# Varying a helical minibinder against ribosomal protein bL21

The surface covered by the binder was a patch of β-strands and flanking loops, with nonpolar side chains in the middle and charged ones at the edges. It belonged to large ribosomal subunit protein bL21 of Mycoplasmopsis synoviae.

Target sequence: MFAIIETGGKQILVKEGDSIYVEKLEGQEKSEVKFDKVLAVNDVFGKPYVTGAVVHGTIEKQGKAKKIVVYRHNPKSTHKRKLGHRQPYTLVKITKIKGK

Starting minibinder, 79 residues: SKSDIEMARMLIRVFKIFARKLKKLKKESKEIMRTLNRLERKLKRYEKMRDPRLFKRKMDRARRILVRVFTHIRRLMAQ

Structure prediction before any mutation:
């Protein structure tokens, strides 16, 4: 059983047992989460969501992605801001897919 | 793993069915079919990979392709 969920403005294909990175969600590690914006379950497409479908998960980690650093080819010519960015994320283990 | 390949193959079959239903959009249907056929061939190669990191990287890319095809089909069906 697999689903396509929408979270953080993104669509993610999942099956039970997957660990997926999503836009930061509220909650502690080991907390349960639900994804109710289910675009598809198996061969059923939603309009836009599959009514009654839900995907359950458990928060595994709250973290930040690796730092993205942009260097100029000639660092002495122009010193604009050095953009160090670490995107916050939540790692979620998919525990159950319900496709009502 | 094996379950990832099975999932991708099932989605390819389902998306081909929906793509064929795009009767008025023959060019778009053919493009989707070509994409799905290419991915199906790649899955045969991925299934034989022995390097778990390479396999995961290829399957992650395959999942992204499938999500793009899904989104494209859904957009076309809404027209």
């Amino acid at each position: 059983m697999f689903a396509i969920i929408e979270t953080g403005g993104k669509q993610i294909l999942v099956k039970e047992g997957d660990s997926i990175y999503v836009e930061k969600l509220e909650g502690q590690e080991k907390s349960e989460v639900k994804f109710d914006k289910v675009l598809a379950v198996n061969d059923v497409f939603g309009k836009p969501y599959v009514t009654g479908a839900v995907v359950h998960g458990t928060i595994e980690k709250q973290g930040k992605a690796k730092k993205i650093v942009v260097y100029r080819h000639n660092p002495k010519s122009t010193h604009k801001r050095k953009l160090g960015h670490r995107q916050p994320y939540t790692l979620v283990k998919i525990t159950k897919i319900k496709g009502k | 793993s094996k379950s990832d390949i099975e999932m991708a193959r099932m989605l390819i079959r389902v998306f081909k069915i929906f793509a064929r239903k795009l009767k008025k959009l023959k060019k778009e249907s053919k493009e989707i079919m070509r994409t799905l056929n290419r991915l199906e061939r790649k899955l045969k190669r991925y299934e034989k990979m022995r390097d778990p990191r390479l396999f995961k990287r290829k399957m992650d890319r395959a999942r992204r392709i499938l999500v793009r095809v899904f989104t494209h089909i859904r957009r076309l069906m809404a027209q």

All structures and outcomes here came from a structure prediction model rather than from measurement, and real binding may differ.

The starting binder met the target with its first and third helices. On helix 1, Asp4 formed a salt bridge with target Lys15, and Met7, Met10 and Leu11 gathered around target Phe2. Further along, Val14 touched target Asp43, while Phe15 and Phe18 lay against target Phe45. On helix 3, Arg63, Leu66 and Val67 covered target Leu13, Phe70 sat among target Ile4, Leu39, Ala40 and Phe45, and Arg74 reached target Leu39 and the backbone of Pro48.

Each design was made from, and compared with, the best one so far, called the incumbent.

1. Changing methionine 7 to glutamate, phenylalanine 18 to lysine and arginine 63 to lysine was computed to be favorable. Glu7 still touched target Lys15 but gave up methionine's contacts with Phe2 and Leu13. Lys63 stayed on target Leu13, without arginine's hydrogen bond to its backbone, salt bridge to Asp18 or closeness to the like-charged Lys15. Lys18 remained against target Phe45, now joined by binder Met77. Lysine can lay its methylene groups on a ring while keeping its charge in water, which may have suited this site, but no edit could be credited alone. This design became the incumbent.

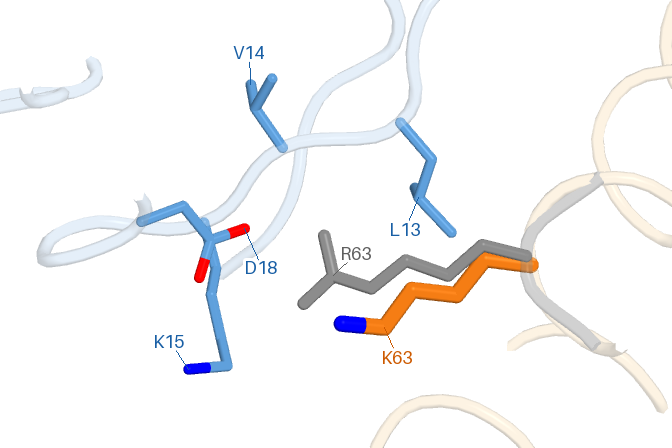
Arginine 63 to lysine beside target Leu13, Lys15 and Asp18, with the old side chain gray, the new one orange and target residues blue. Here and below, any dashes link polar atoms that lie close in one sampled model; the text goes by what most predictions agree on, which may be fewer bonds.

2. Phenylalanine 15 to isoleucine, with lysine 18 to phenylalanine, was predicted to be strongly deleterious. Both original helix 1 residues had rested on target Phe45, and afterward the binder could not be placed reliably, leaving no new contacts to interpret. A shorter, branched isoleucine may have been unable to replace the ring at position 15, although either edit could have been responsible.

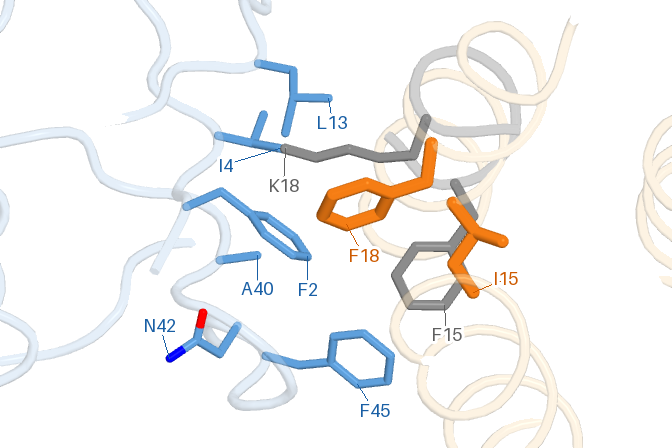
Lysine 18 to phenylalanine and phenylalanine 15 to isoleucine, with the old binder superposed on the new pose, near target Phe2, Asn42 and Phe45.

3. With glutamate 7 to glutamine and valine 67 to serine, predicted affinity fell sharply. Glu7 had touched target Lys15, and Val67 on helix 3 had covered target Gln11 and Leu13. No dependable complex emerged for the variant. Small, polar serine would cover a leucine poorly, and glutamine removed a negative charge near a lysine, so both edits had plausible costs.

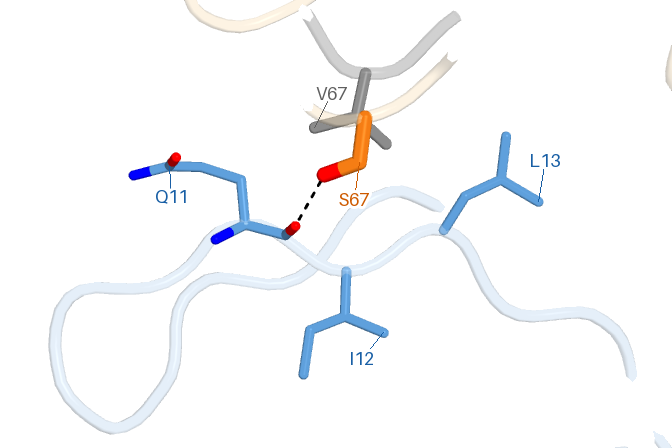
Valine 67 to serine, with target Gln11, Ile12 and Leu13.

4. The design combining glutamate 7 to aspartate, lysine 18 to phenylalanine and alanine 78 to glutamate greatly underperformed in silico. Its position on the target was uncertain. Ala78, at the end of helix 3, had made no lasting contact, so suspicion fell more naturally on the residues that had met target Lys15 and Phe45, at opposite ends of helix 1.

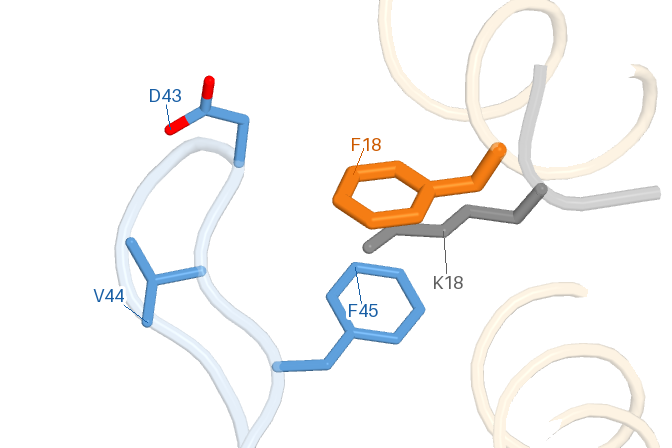
Lysine 18 to phenylalanine beside target Asp43, Val44 and Phe45.

5. Valine 14 to methionine, valine 67 to isoleucine and arginine 74 to isoleucine were together computed to be highly unfavorable. Met14 touched target Asn42 as well as Asp43, and Ile67 left target Gln11 and Leu13 for Ile4. In the incumbent, Arg74 had lain against target Phe45 and Pro48 and hydrogen-bonded to the backbone of Gly46 and Pro48. Ile74, whose side chain cannot donate hydrogen bonds, kept only Phe45. Binder Leu11 and Lys63 also lost contacts, and the salt bridge to target Lys15 passed from Asp4 to Glu7. Releasing the target loop probably contributed to the decline.

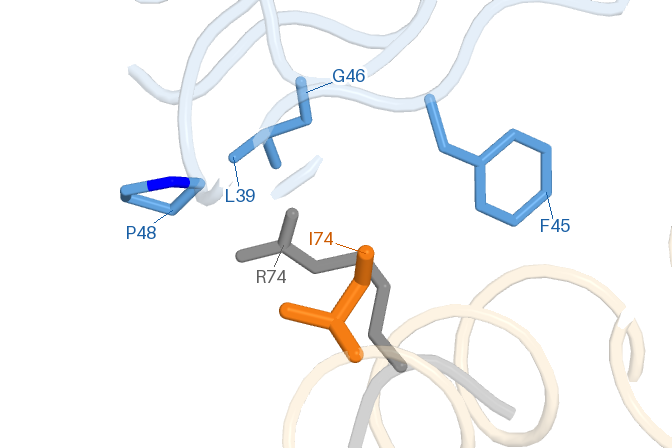
Arginine 74 to isoleucine, with target Leu39, Phe45, Gly46 and Pro48.

6. Lysine 16 to arginine, lysine 23 to arginine and isoleucine 73 to leucine were predicted to be neutral as a set. Position 16 in helix 1 and position 23 in the following loop made no persistent target contact, and either residue at 73 only grazed target Phe45. Binder Glu7 gained a salt bridge to target Lys15 without evident benefit. These conservative, peripheral edits were not carried forward.

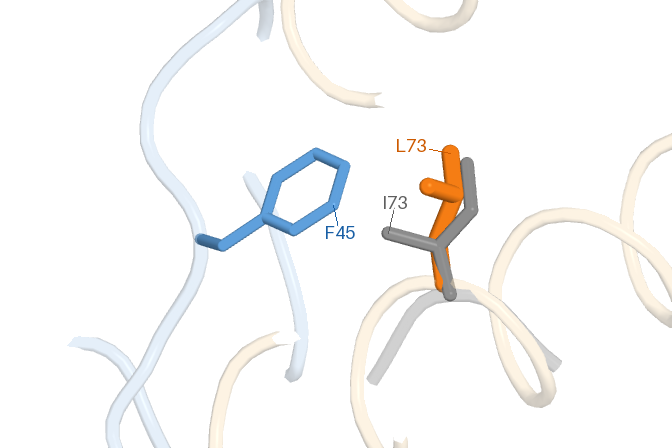
Isoleucine 73 to leucine near target Phe45.

7. After lysine 18 to glycine, phenylalanine 70 to tyrosine and arginine 74 to methionine, predicted affinity fell steeply. All three original residues had touched target Phe45, and the new design had no trustworthy docked arrangement. Glycine removed a side chain and tends to loosen helices, tyrosine brought a hydroxyl to a nonpolar site, and methionine lacked arginine's hydrogen bond donors. Any of these could have mattered.

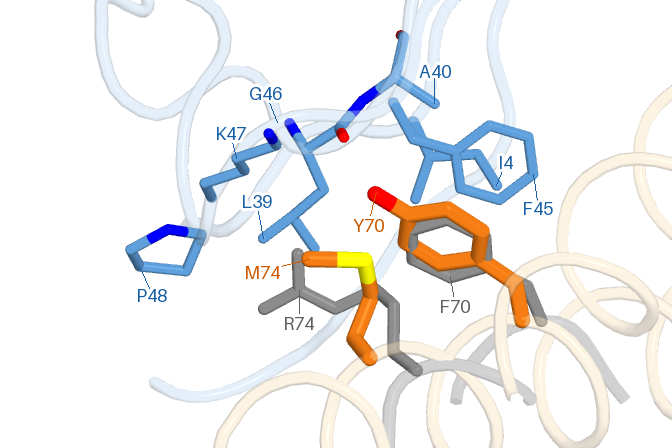
Phenylalanine 70 to tyrosine and arginine 74 to methionine among target Ile4, Leu39, Phe45 and Pro48.

8. Pairing leucine 11 to arginine with valine 14 to asparagine was predicted to be severely deleterious. Leu11 had contacted target Phe2 and Leu13, and Val14 had contacted target Asp43, but their replacements could not be located with confidence. A likely difficulty was that charged and polar groups in the middle of helix 1's binding face would have to shed water to meet a largely oily surface.

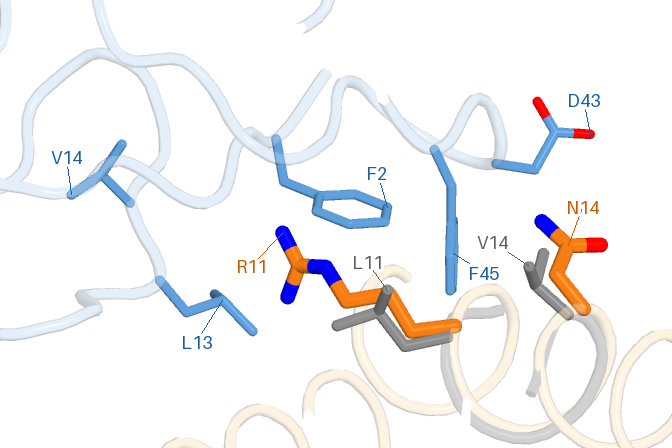
Leucine 11 to arginine and valine 14 to asparagine, with target Phe2, Leu13 and Asp43.

9. Arginine 13 to lysine plus lysine 18 to phenylalanine underperformed by a wide margin in silico. Again the binding arrangement was unresolved. Because Arg13 had no regular target contact and its replacement kept the charge, the result pointed toward position 18, beside target Phe45. The starting design had accommodated Phe18 alongside Met7 and Arg63, so the ring's cost may have depended on the rest of the interface.

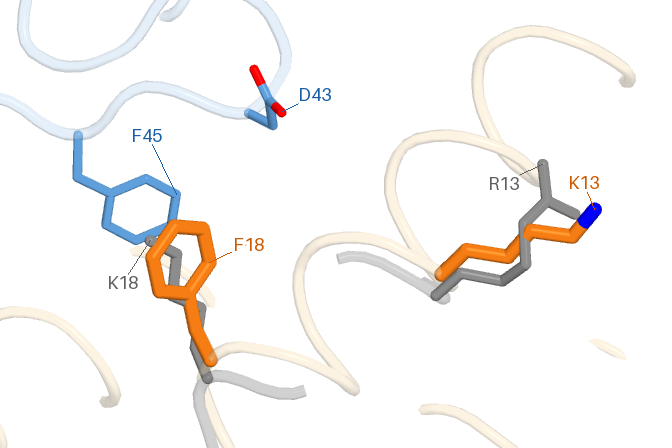
Lysine 18 to phenylalanine and arginine 13 to lysine, with target Asp43 and Phe45.

10. The combination of arginine 9 to alanine, lysine 18 to phenylalanine and lysine 42 to glutamate was computed to be very unfavorable. No reliable complex was obtained. Neither Arg9 on helix 1 nor Lys42 on helix 2 had steadily engaged the target, whereas Lys18 had touched target Phe45. Every design restoring Phe18 to this incumbent had fared similarly, suggesting that lysine better suited a loop carrying both target Phe45 and the acidic Asp43.

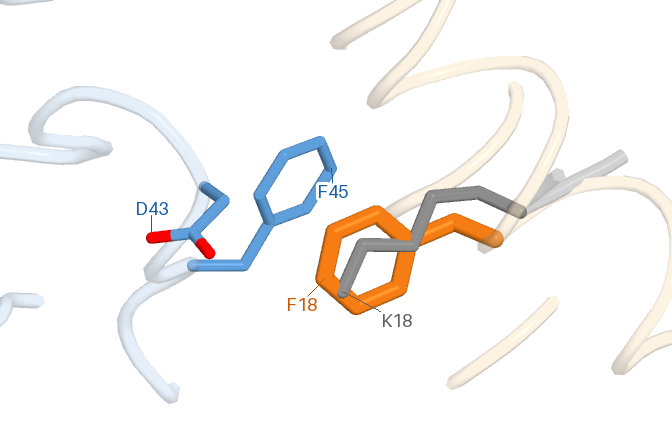
Lysine 18 to phenylalanine next to target Asp43 and Phe45.

11. Predicted affinity fell with glutamate 7 to aspartate and phenylalanine 70 to tyrosine. Asp7 added a salt bridge to target Lys15, while Tyr70 kept target Ile4, Leu39 and Phe45 but lost Ala40. Binder Ser3 and Lys63 gained polar interactions with target Lys15 and Asp18, respectively, although binder Asp4 also approached the like-charged Asp18. The tyrosine hydroxyl may have fitted the nonpolar site poorly enough to outweigh the gains, but its effect was not isolated.

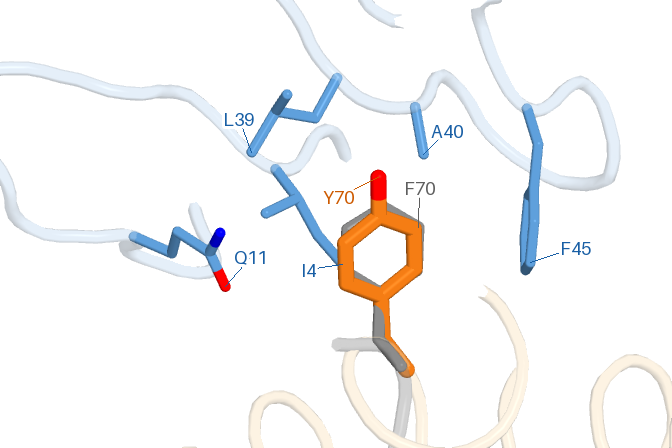
Phenylalanine 70 to tyrosine among target Ile4, Leu39, Ala40 and Phe45.

12. The single edit glutamate 7 to methionine outperformed the incumbent in silico. Where glutamate had touched only target Lys15, methionine also reached Phe2 and Leu13, as it had in the starting design. Binder Ser3 settled against target Lys15 too, and Asp4 drew near target Asp18. Here the gain belonged to one edit, probably because a flexible nonpolar chain covered the hydrophobic patch better than a carboxylate could. The new incumbent carried Met7, Lys18 and Lys63.

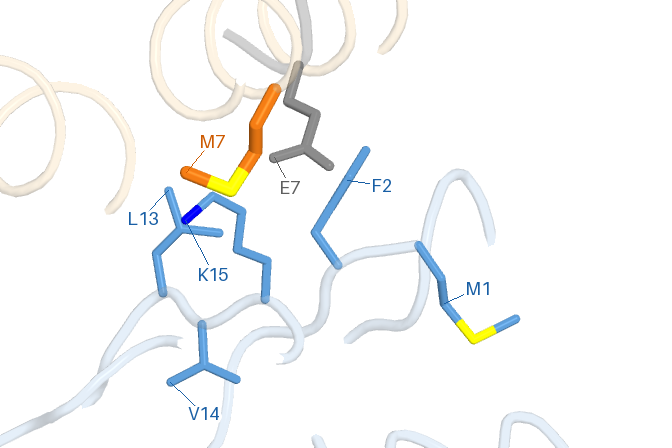
Glutamate 7 to methionine, with target Phe2, Leu13 and Lys15.

13. Methionine 7 to aspartate, arginine 41 to lysine and threonine 71 to phenylalanine left predicted affinity about unchanged. Asp7 lost target Leu13 but still touched Phe2 and formed a salt bridge with Lys15. On helix 3, Thr71 had merely brushed target Gln11, whereas Phe71 lay against Gln11 and Leu39. Position 41 stayed out of the interface, and several contacts elsewhere shifted. The new ring and salt bridge may have offset the loss of methionine. Design 12 remained the incumbent.

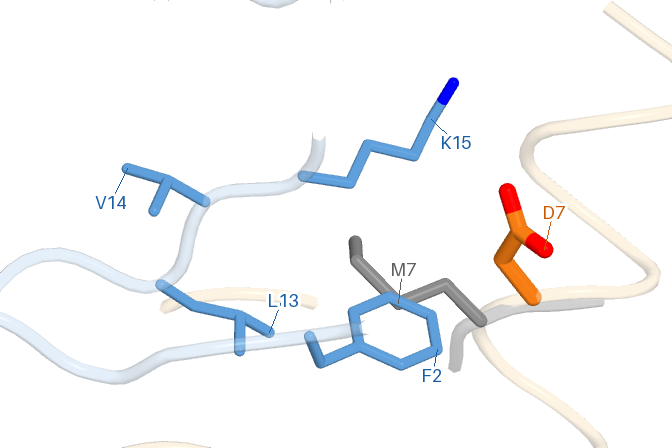
Methionine 7 to aspartate beside target Phe2, Leu13 and Lys15.

14. Aspartate 4 to asparagine, methionine 7 to aspartate and isoleucine 12 to phenylalanine were predicted to be strongly deleterious together. Asn4 made a hydrogen bond to target Lys15 in place of a salt bridge. Asp7 paired with that lysine but touched neither Phe2 nor Leu13, and binder Met10 also left target Phe2. Position 12 had no stable contact before or after. Unlike design 13, this one added no ring to the interface, which, along with the lost charge at position 4, may explain the different outcome.

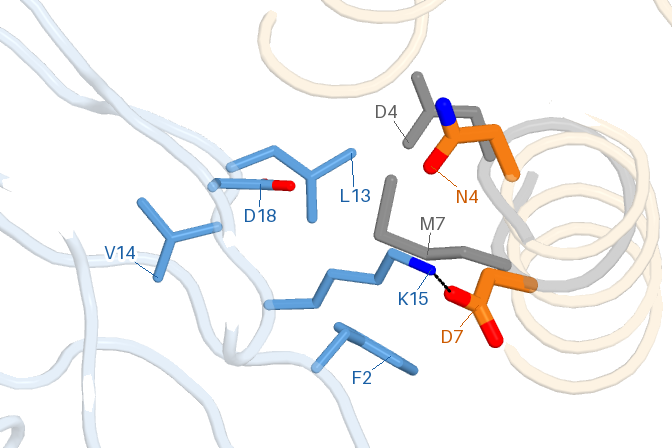
Methionine 7 to aspartate and aspartate 4 to asparagine, with target Phe2, Leu13, Lys15 and Asp18.

15. Arginine 57 to lysine was predicted to be neutral. Neither side chain at this helix 3 position held a target contact, and the charge was preserved. A hydrogen bond appeared between binder Ser3 and target Lys15 but made no apparent difference, and the incumbent stood.

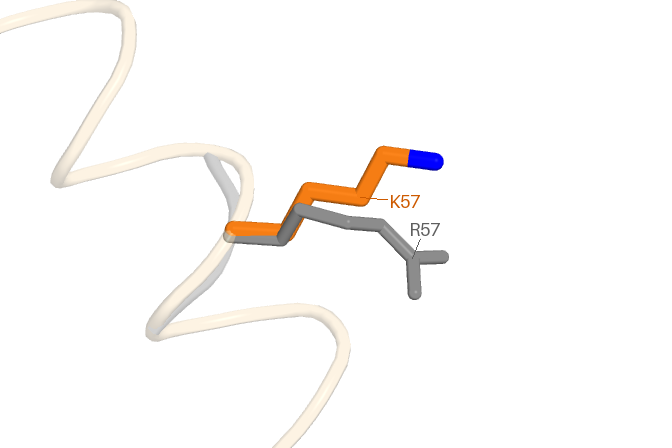
Arginine 57 to lysine, with no target residue close enough to be drawn.

16. With serine 3 to alanine and leucine 11 to alanine, predicted affinity rose. Ala3 touched target Lys15 as serine had, and Ala11 kept target Phe2 while losing Leu13. Meanwhile binder Val14 gained target Phe2 and Asn42, and binder Phe15 also reached Phe2. A smaller residue at 11 may have let helix 1 settle more closely around that ring, and alanine at 3 may have stabilized the helix. The two edits were not tested apart, and both passed into the incumbent.

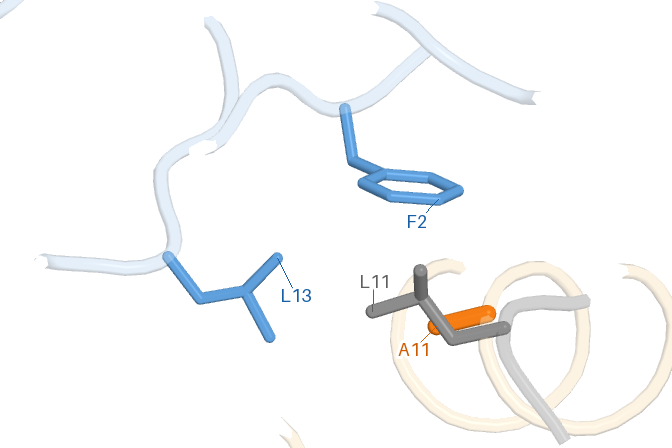
Leucine 11 to alanine beside target Phe2 and Leu13.

17. Phenylalanine 15 to isoleucine with lysine 18 to glutamine was computed to be unfavorable. Phe15 had spanned target Phe2 and Phe45, but Ile15 only skimmed Phe45. Lys18 in the incumbent had touched target Asp43 and Phe45 and hydrogen-bonded to the Asp43 backbone, whereas Gln18 retained only Phe45. Binder Met77 also left that ring. New contacts from binder Asp4, Val14 and Val67 apparently did not make up for the looser hold on the loop.

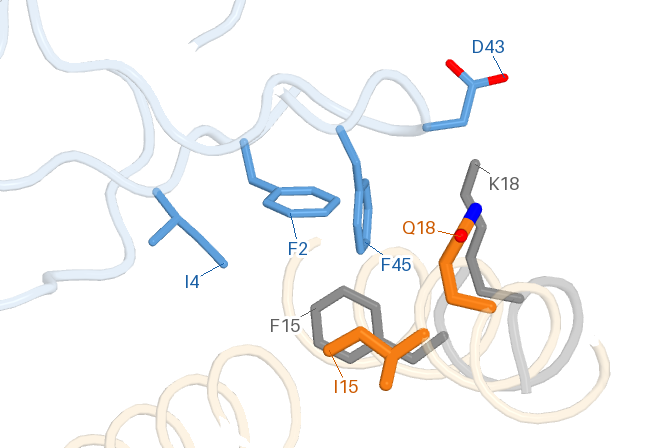
Lysine 18 to glutamine and phenylalanine 15 to isoleucine, with target Phe2, Asp43 and Phe45.

Design 16 was the best overall, and it far outperformed the starting design in silico, with a confidently predicted interface. Its net edits were serine 3 to alanine, leucine 11 to alanine, phenylalanine 18 to lysine and arginine 63 to lysine.

Final sequence: SKADIEMARMAIRVFKIKARKLKKLKKESKEIMRTLNRLERKLKRYEKMRDPRLFKRKMDRAKRILVRVFTHIRRLMAQ

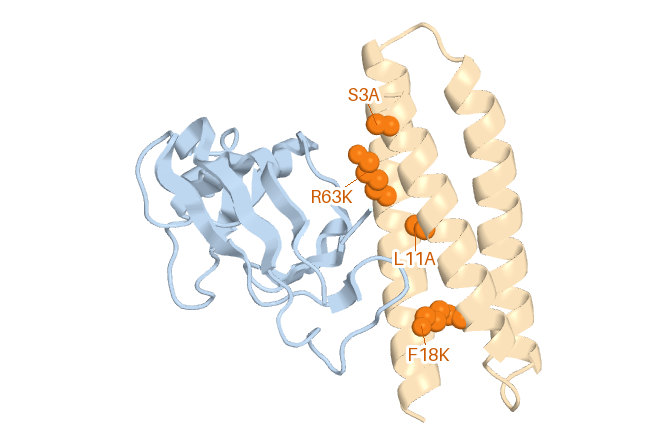
The whole final complex, with the target pale blue, the binder pale orange and side chains that differ from the start as orange spheres.

What the predictions favored against this target was nonpolar cover for its Phe2, Leu13 and Phe45, bordered by polar contacts. On binder helix 1, that meant methionine at 7, whose advantage over glutamate was the only gain traced to a single edit, and a small alanine at 11 among Met10, Val14 and the aromatic Phe15. At the ends of that helix, the preferred design had an acidic Asp4 for target Lys15 and a long, basic Lys18 for target Asp43 and Phe45. On helix 3, it covered target Leu13 with Lys63, Leu66 and Val67, seated Phe70 among target Ile4, Leu39, Ala40 and Phe45, and used Arg74 to donate hydrogen bonds to the target's loop backbone.

The predictions disfavored designs with isoleucine at binder position 15, phenylalanine, glycine or glutamine at 18, polar residues at 11 and 14, serine or isoleucine at 67, tyrosine at 70, or a nonpolar residue at 74. Each of these came with other edits, so the individual cautions remain inferences. Conservative edits away from the interface offered no computed gain on their own, and extra salt bridges did not reliably compensate for lost nonpolar contact.